# A two-helix minibinder against a DUF4116 domain protein from Acinetobacter faecalis

## The target surface and the starting helices

The surface that the binder covers is built mostly from helices of the target, with a few loop residues at its edges. It combines a greasy, aromatic-rich strip with a polar patch on one side and a cluster of positive charges on the other. The target is a DUF4116 domain-containing protein from Acinetobacter faecalis, and the binder is a 75-residue minibinder that presents two helices to it. Structures and outcomes alike are computed: the verdicts below rest on predicted interfaces, not on measured affinities.

Target sequence: MNSSVYERISYADSLYNIKKDGLFLKFISNQDEEICFEAIKNNPRALKYAQYQNEEMCLLAVSNCGDLLKYVHERTELICLKALKNEGLAIRYIEAPTLEMCMAAVQQNGFALKYIRQQTEQLCKLAVKNNPYAIRYVQDKTEEICLIAVKNDGKTEPYRVCRRVNILRDYPDGLCCTKI

Starting binder sequence: SESTEGLSPPERERAEARGHNRVRIPIGQEYLQQAAEMEQAGEPASADEQRDLRHWRKSLAEAQQHNRETEAIDQ

In the starting model, helix 1 of the binder runs from the polar patch to the greasy strip. Binder His20 hydrogen-bonds to target Asp13, and binder Arg24 hydrogen-bonds to target Asn17. Further along, binder Val23, Ile27 and Tyr31 lie against target residues that include Ile9, Phe24 and Phe27, while binder Glu30 hydrogen-bonds to target Asn2. Helix 2 supplies Trp56, which covers target Leu23, Phe24 and Phe27. Beside it, binder His55 and Ser59 hydrogen-bond to target Asp21, and binder Asp52 forms a salt bridge with target Lys48. Binder Arg51 sits near target Arg45, a pairing of like charges. This design is the first baseline.

## Helix 1 along the aromatic strip

The first step places proline at Glu30, on helix 1. The variant whose binding is assessed here is predicted to bind less tightly than the baseline, which stays in place. In the baseline, Glu30 touches and hydrogen-bonds to target Asn2. For the proline variant, the model finds no placement on the target that can be trusted, so no new contacts can be read. A likely reason is that proline disrupts a helix when placed within it.

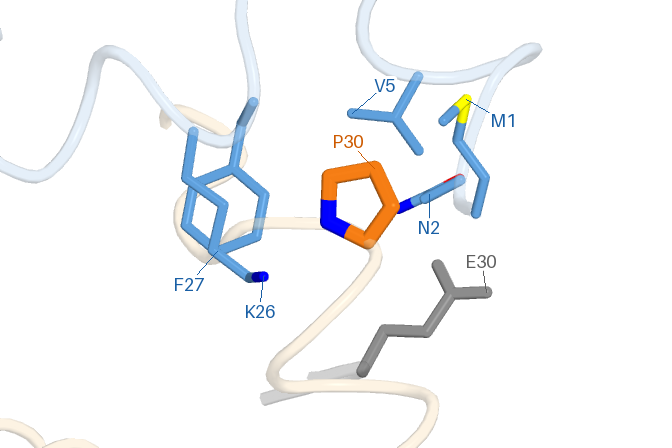
Proline in place of Glu30, laid onto the earlier design's pose, near target Met1, Asn2, Val5, Lys26 and Phe27; the old side chain is gray, the new one orange and the target's residues blue. These views use one predicted model apiece and draw its polar contacts as dashes; some don't hold up in repeat predictions, and the text doesn't count them.

The second step puts leucine in place of Gly28, also on helix 1. This variant is predicted to bind the target far more tightly than the baseline, and it becomes the new baseline. Glycine has no side chain and makes no steady contact with the target, whereas Leu28 rests against target Phe27. Binder Trp56 also gains a contact with target Asp21. The simplest inference is that leucine adds greasy surface where an aromatic residue of the target can use it.

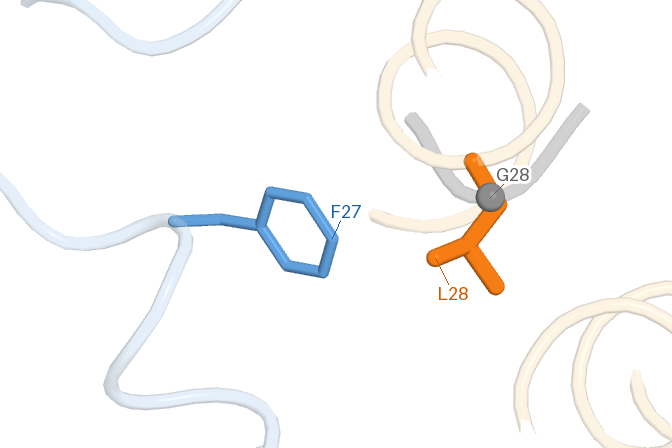
Leucine in place of Gly28, with target Phe27.

The third step returns to the same position, with phenylalanine in place of Leu28. Applied to the baseline, the mutation yields a binder predicted to be roughly equivalent, and it is not carried forward. Phe28 reaches target Phe24 as well as Phe27, and binder Asp48 picks up a salt bridge with target Lys70 and a hydrogen bond to target Tyr71. In exchange, binder His20 and Val23 lose their contacts with target Asp13, and binder Arg24 no longer rests against target Asn17. These gains and losses may offset one another.

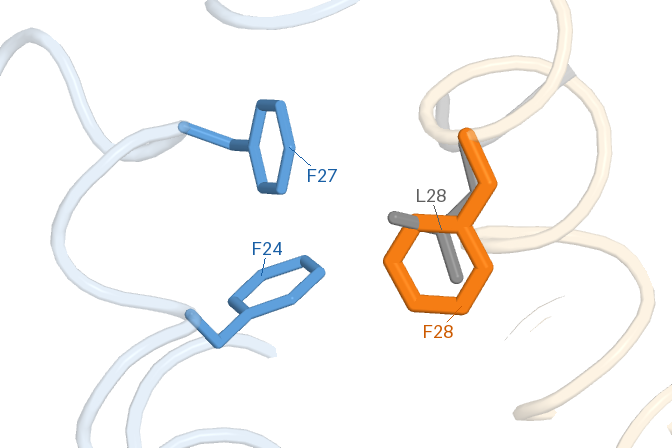
Phenylalanine in place of Leu28, with target Phe24 and Phe27.

The fourth step substitutes phenylalanine for Arg24, one of the polar anchors of helix 1. As a variant of the baseline, it is predicted to be a weaker binder, and the baseline is kept. Arg24 spans two kinds of surface, with a hydrogen bond to target Asn17 and a contact with target Phe24. Phe24 of the binder keeps only the contact with its namesake on the target. Phenylalanine has no polar group in its side chain to offer Asn17, which plausibly accounts for the loss.

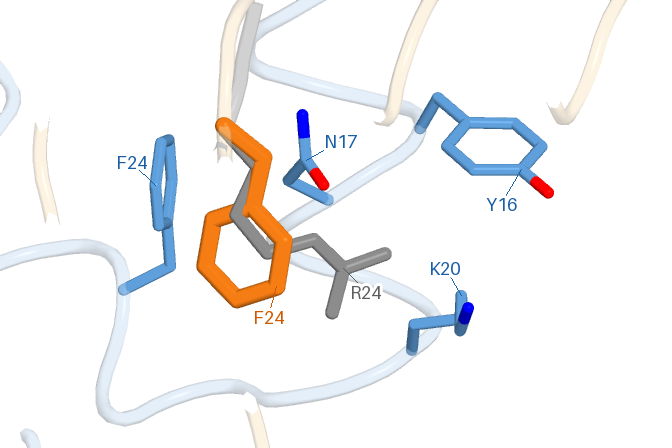
Phenylalanine in place of Arg24, with target Tyr16, Asn17, Lys20 and Phe24.

The fifth step tests methionine in place of Ile27, at the center of the greasy contact. The predicted binding of this variant is far weaker than that of the baseline, which remains unchanged. Ile27 touches target Val5, Tyr6, Ile9, Phe24 and Phe27; Met27 retains Tyr6, Ile9 and Phe24 but loses Val5 and Phe27. Binder Asp48 gains a salt bridge with target Lys70, yet the prediction still falls sharply. Methionine is greasy too, so the difference may lie in how its longer, more flexible chain fills the space.

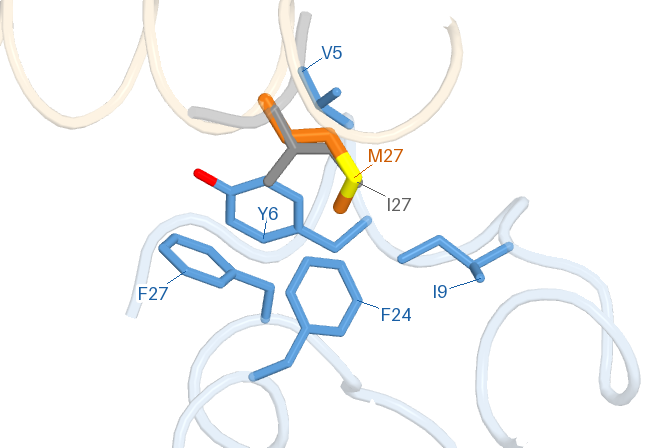
Methionine in place of Ile27, with target Val5, Tyr6, Ile9, Phe24 and Phe27.

The sixth step revisits position 30, with tryptophan in place of Glu30. The model expects this variant to bind about as tightly as the baseline, and the mutation is not retained. In the current baseline, Glu30 touches target Val5 and no longer shows its hydrogen bond to Asn2. Trp30 lies against target Met1 and Tyr6 instead. One set of modest contacts replaces another, which fits the small change in the prediction.

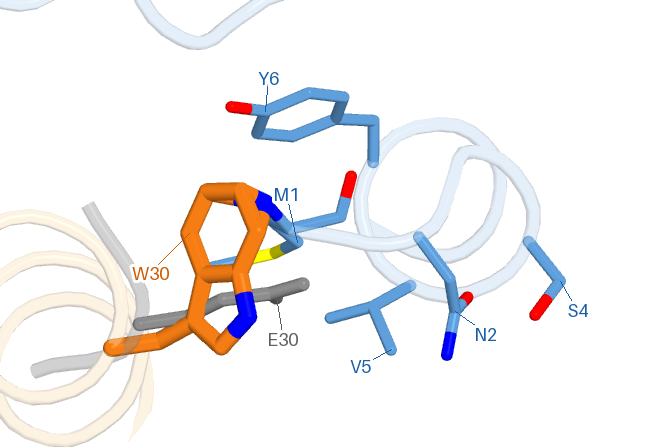
Tryptophan in place of Glu30, with target Met1, Asn2, Ser4, Val5 and Tyr6.

The seventh step places tryptophan at Arg24. The mutation is predicted to yield a looser binder, so the baseline stands. Trp24 touches target Ile9, Asn17, Phe24, Phe27 and Ile28, a wider greasy footprint than arginine has, but the hydrogen bond to Asn17 disappears. Elsewhere, binder Leu28 gains target Phe24 and binder Asp48 gains a salt bridge with target Lys70, while binder Val23 loses Asp13 and binder Trp56 exchanges Asp21 for Lys26. The added greasy contact apparently does not make up for the missing hydrogen bond.

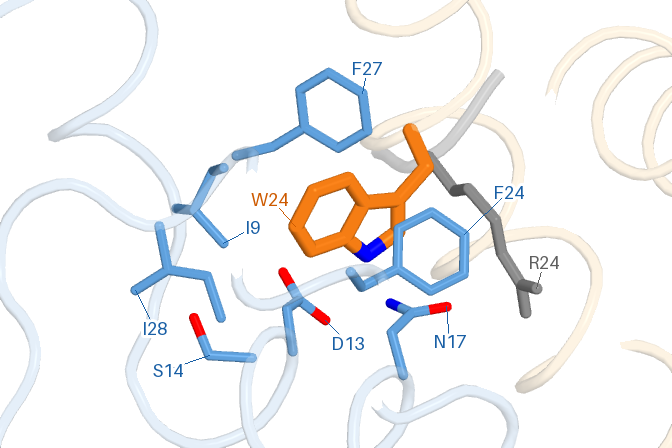
Tryptophan in place of Arg24, with target Ile9, Asp13, Ser14, Asn17, Phe24, Phe27 and Ile28.

## Position 56 of helix 2 and the facing side of helix 1

The eighth step turns to helix 2, with phenylalanine in place of Trp56. As a variant of the baseline, it is predicted to be a stronger binder, and it becomes the new baseline. Trp56 covers target Asp21, Leu23, Phe24 and Phe27. Phe56 keeps Leu23 and Phe27, adds Lys26, and gives up Asp21 and Phe24. At the same time, binder Asp48 gains salt bridges with target Arg45 and Lys48 and a hydrogen bond to target Tyr71. The smaller aromatic ring may let helix 2 settle so that this acidic residue meets the basic cluster.

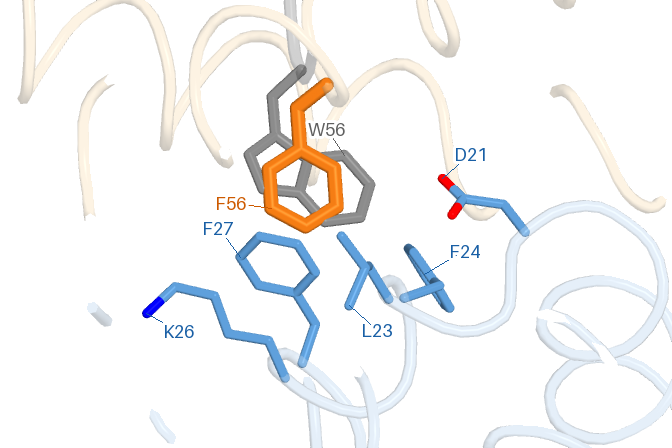
Phenylalanine in place of Trp56, with target Asp21, Leu23, Phe24, Lys26 and Phe27.

The ninth step sets isoleucine in place of Leu28. Its predicted binding is on par with that of the baseline, which is left as it is. Leu28 rests against target Phe24 and Phe27, whereas Ile28 makes only marginal contact with either. Binder Phe56 now reaches target Phe24, which may compensate for what Ile28 gives up.

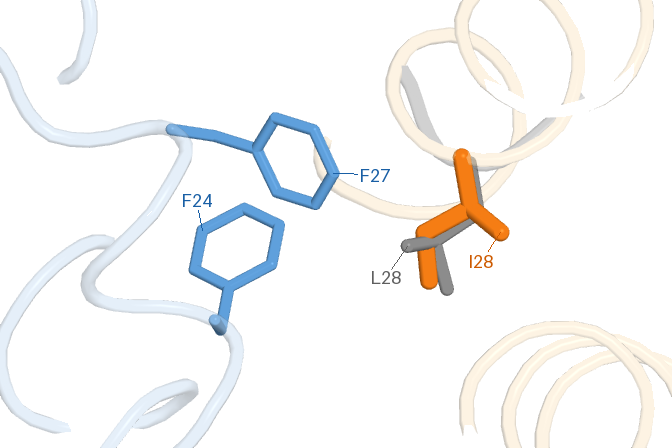
Isoleucine in place of Leu28, with target Phe24 and Phe27.

The tenth step introduces tyrosine in place of Ala17, near the start of helix 1. The variant is predicted to bind about as tightly as the baseline, and the mutation is not adopted. Ala17 only grazes target Tyr16, while Tyr17 lies firmly against it. Added aromatic contact at this edge seems to bring little.

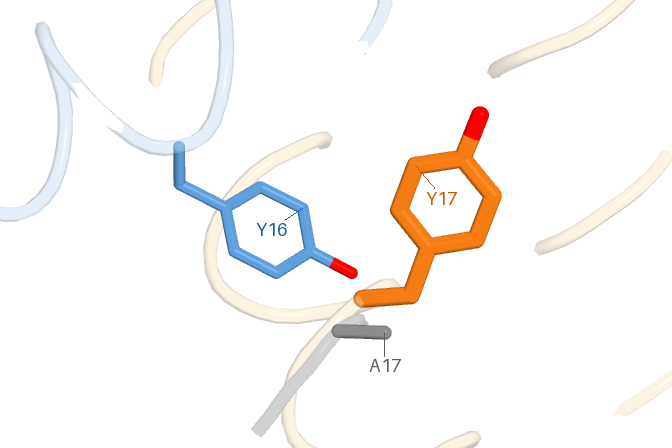
Tyrosine in place of Ala17, with target Tyr16.

The eleventh step returns to the greasy center, with tryptophan in place of Ile27. The mutation is predicted to give a looser binder, and the baseline is unchanged. Trp27 keeps every contact of Ile27, with target Ile9, Phe24 and Phe27, and adds Tyr6. The contacts alone therefore do not explain the decline; the bulk of tryptophan may be hard to accommodate here.

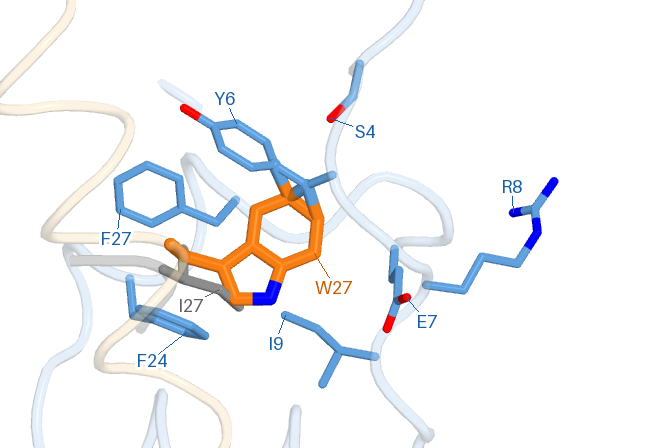
Tryptophan in place of Ile27, with target Ser4, Tyr6, Glu7, Arg8, Ile9, Phe24 and Phe27.

## Around target Asp21, and the start of helix 1

The twelfth step replaces His55, on helix 2, with glutamine. As a variant of the baseline, it is predicted to be a far stronger binder, and it is carried forward as the new baseline. His55 hydrogen-bonds to target Asp21 and touches Leu23; Gln55 keeps only the contact with Leu23. Elsewhere, binder Ala17 now rests against target Tyr16, binder His20 touches Ala12, and binder Asp52 touches Leu23. These small additions do not clearly account for so large a gain, particularly as a hydrogen bond is lost.

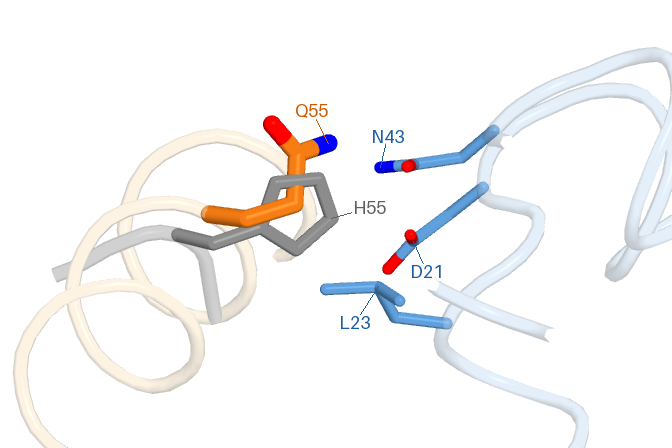
Glutamine in place of His55, with target Asp21, Leu23 and Asn43.

The thirteenth step tries asparagine in place of Ala17. The variant assessed here has predicted binding on par with the baseline, which is retained. Both alanine and asparagine rest against target Tyr16, and no other contact changes. The side chain's polarity appears to matter little at this position.

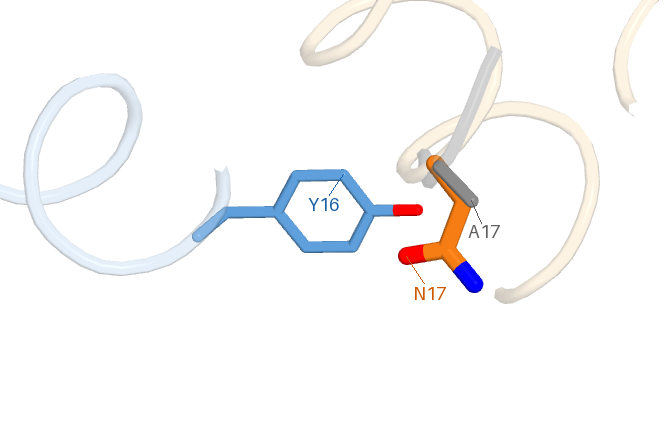
Asparagine in place of Ala17, with target Tyr16.

The fourteenth step exchanges Ser59, on helix 2, for lysine. The model expects the variant to bind less tightly than the baseline, so the mutation is dropped. Ser59 hydrogen-bonds to target Asp21 and touches it. Lys59 still touches Asp21, but its side chain hydrogen-bonds to the backbone of target Lys20 instead. The positive charge it brings close to Lys20 may be part of the cost.

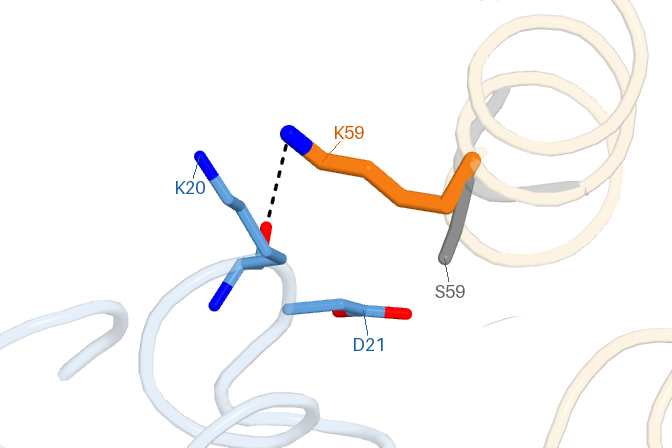
Lysine in place of Ser59, with target Lys20 and Asp21.

The fifteenth step puts threonine in place of Gln55. The mutation is predicted to yield a binder equivalent to the baseline, and it is not taken up. Both side chains rest against target Leu23, and binder Asp48 gains a salt bridge with target Lys70 without any clear benefit. The shorter polar side chain seems to serve about as well here.

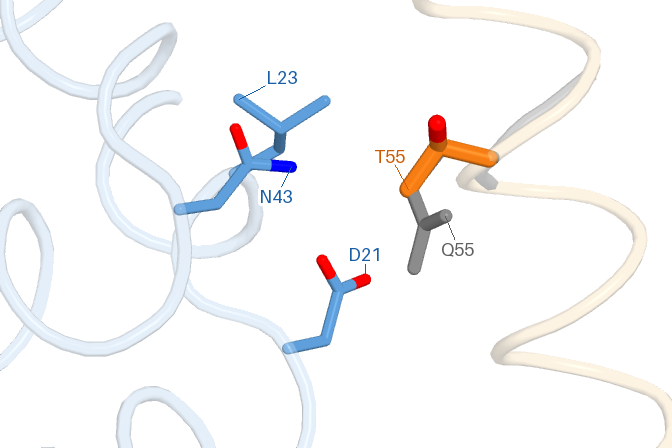
Threonine in place of Gln55, with target Asp21, Leu23 and Asn43.

## The final complex and what this surface favors

The best design overall is the baseline left by the twelfth step. It carries leucine at position 28, phenylalanine at 56 and glutamine at 55, and its predicted binding is far stronger than that of the starting design.

Final binder sequence: SESTEGLSPPERERAEARGHNRVRIPILQEYLQQAAEMEQAGEPASADEQRDLRQFRKSLAEAQQHNRETEAIDQ

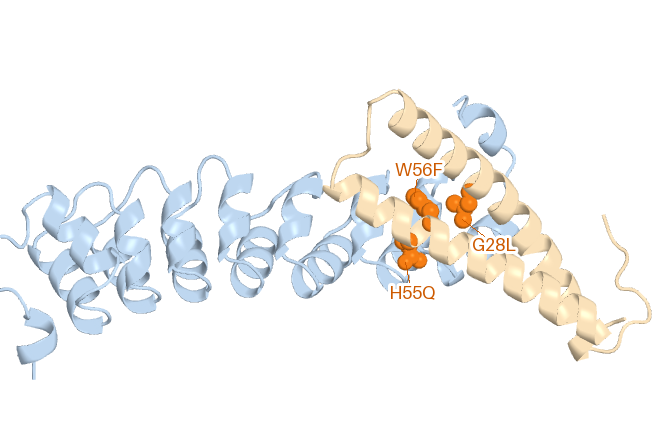
The whole final complex, with the target pale blue, the binder pale orange and the side chains that differ from the start shown as orange spheres.

The predictions favor a binder that fills the greasy strip without overfilling it. Position 27 asks for isoleucine, since both the flexible methionine and the bulky tryptophan fare worse. Position 28 needs a greasy side chain rather than glycine; leucine, isoleucine and phenylalanine score much alike. At position 56, phenylalanine is preferred to tryptophan, though the new contacts of binder Asp48 arrive with it and may share the credit.

The polar side asks for partners that suit it. Position 24 favors arginine, which joins target Asn17 to Phe24, over purely greasy or largely aromatic replacements. Position 59 favors a small hydroxyl side chain beside target Asp21 over a long, charged lysine. At position 55, glutamine and threonine both do well against Leu23, while histidine is less favored for reasons the contacts leave open. Across the basic cluster of Arg45 and Lys48, the acidic binder residues Asp48 and Asp52 look well matched, although neither is varied here. Binder Arg51, close to target Arg45, remains an untested liability.

Positions 17 and 30 are more tolerant: alanine, tyrosine and asparagine are nearly interchangeable at the first, as are glutamate and tryptophan at the second. Proline at position 30 is the exception, and is best avoided within the helix.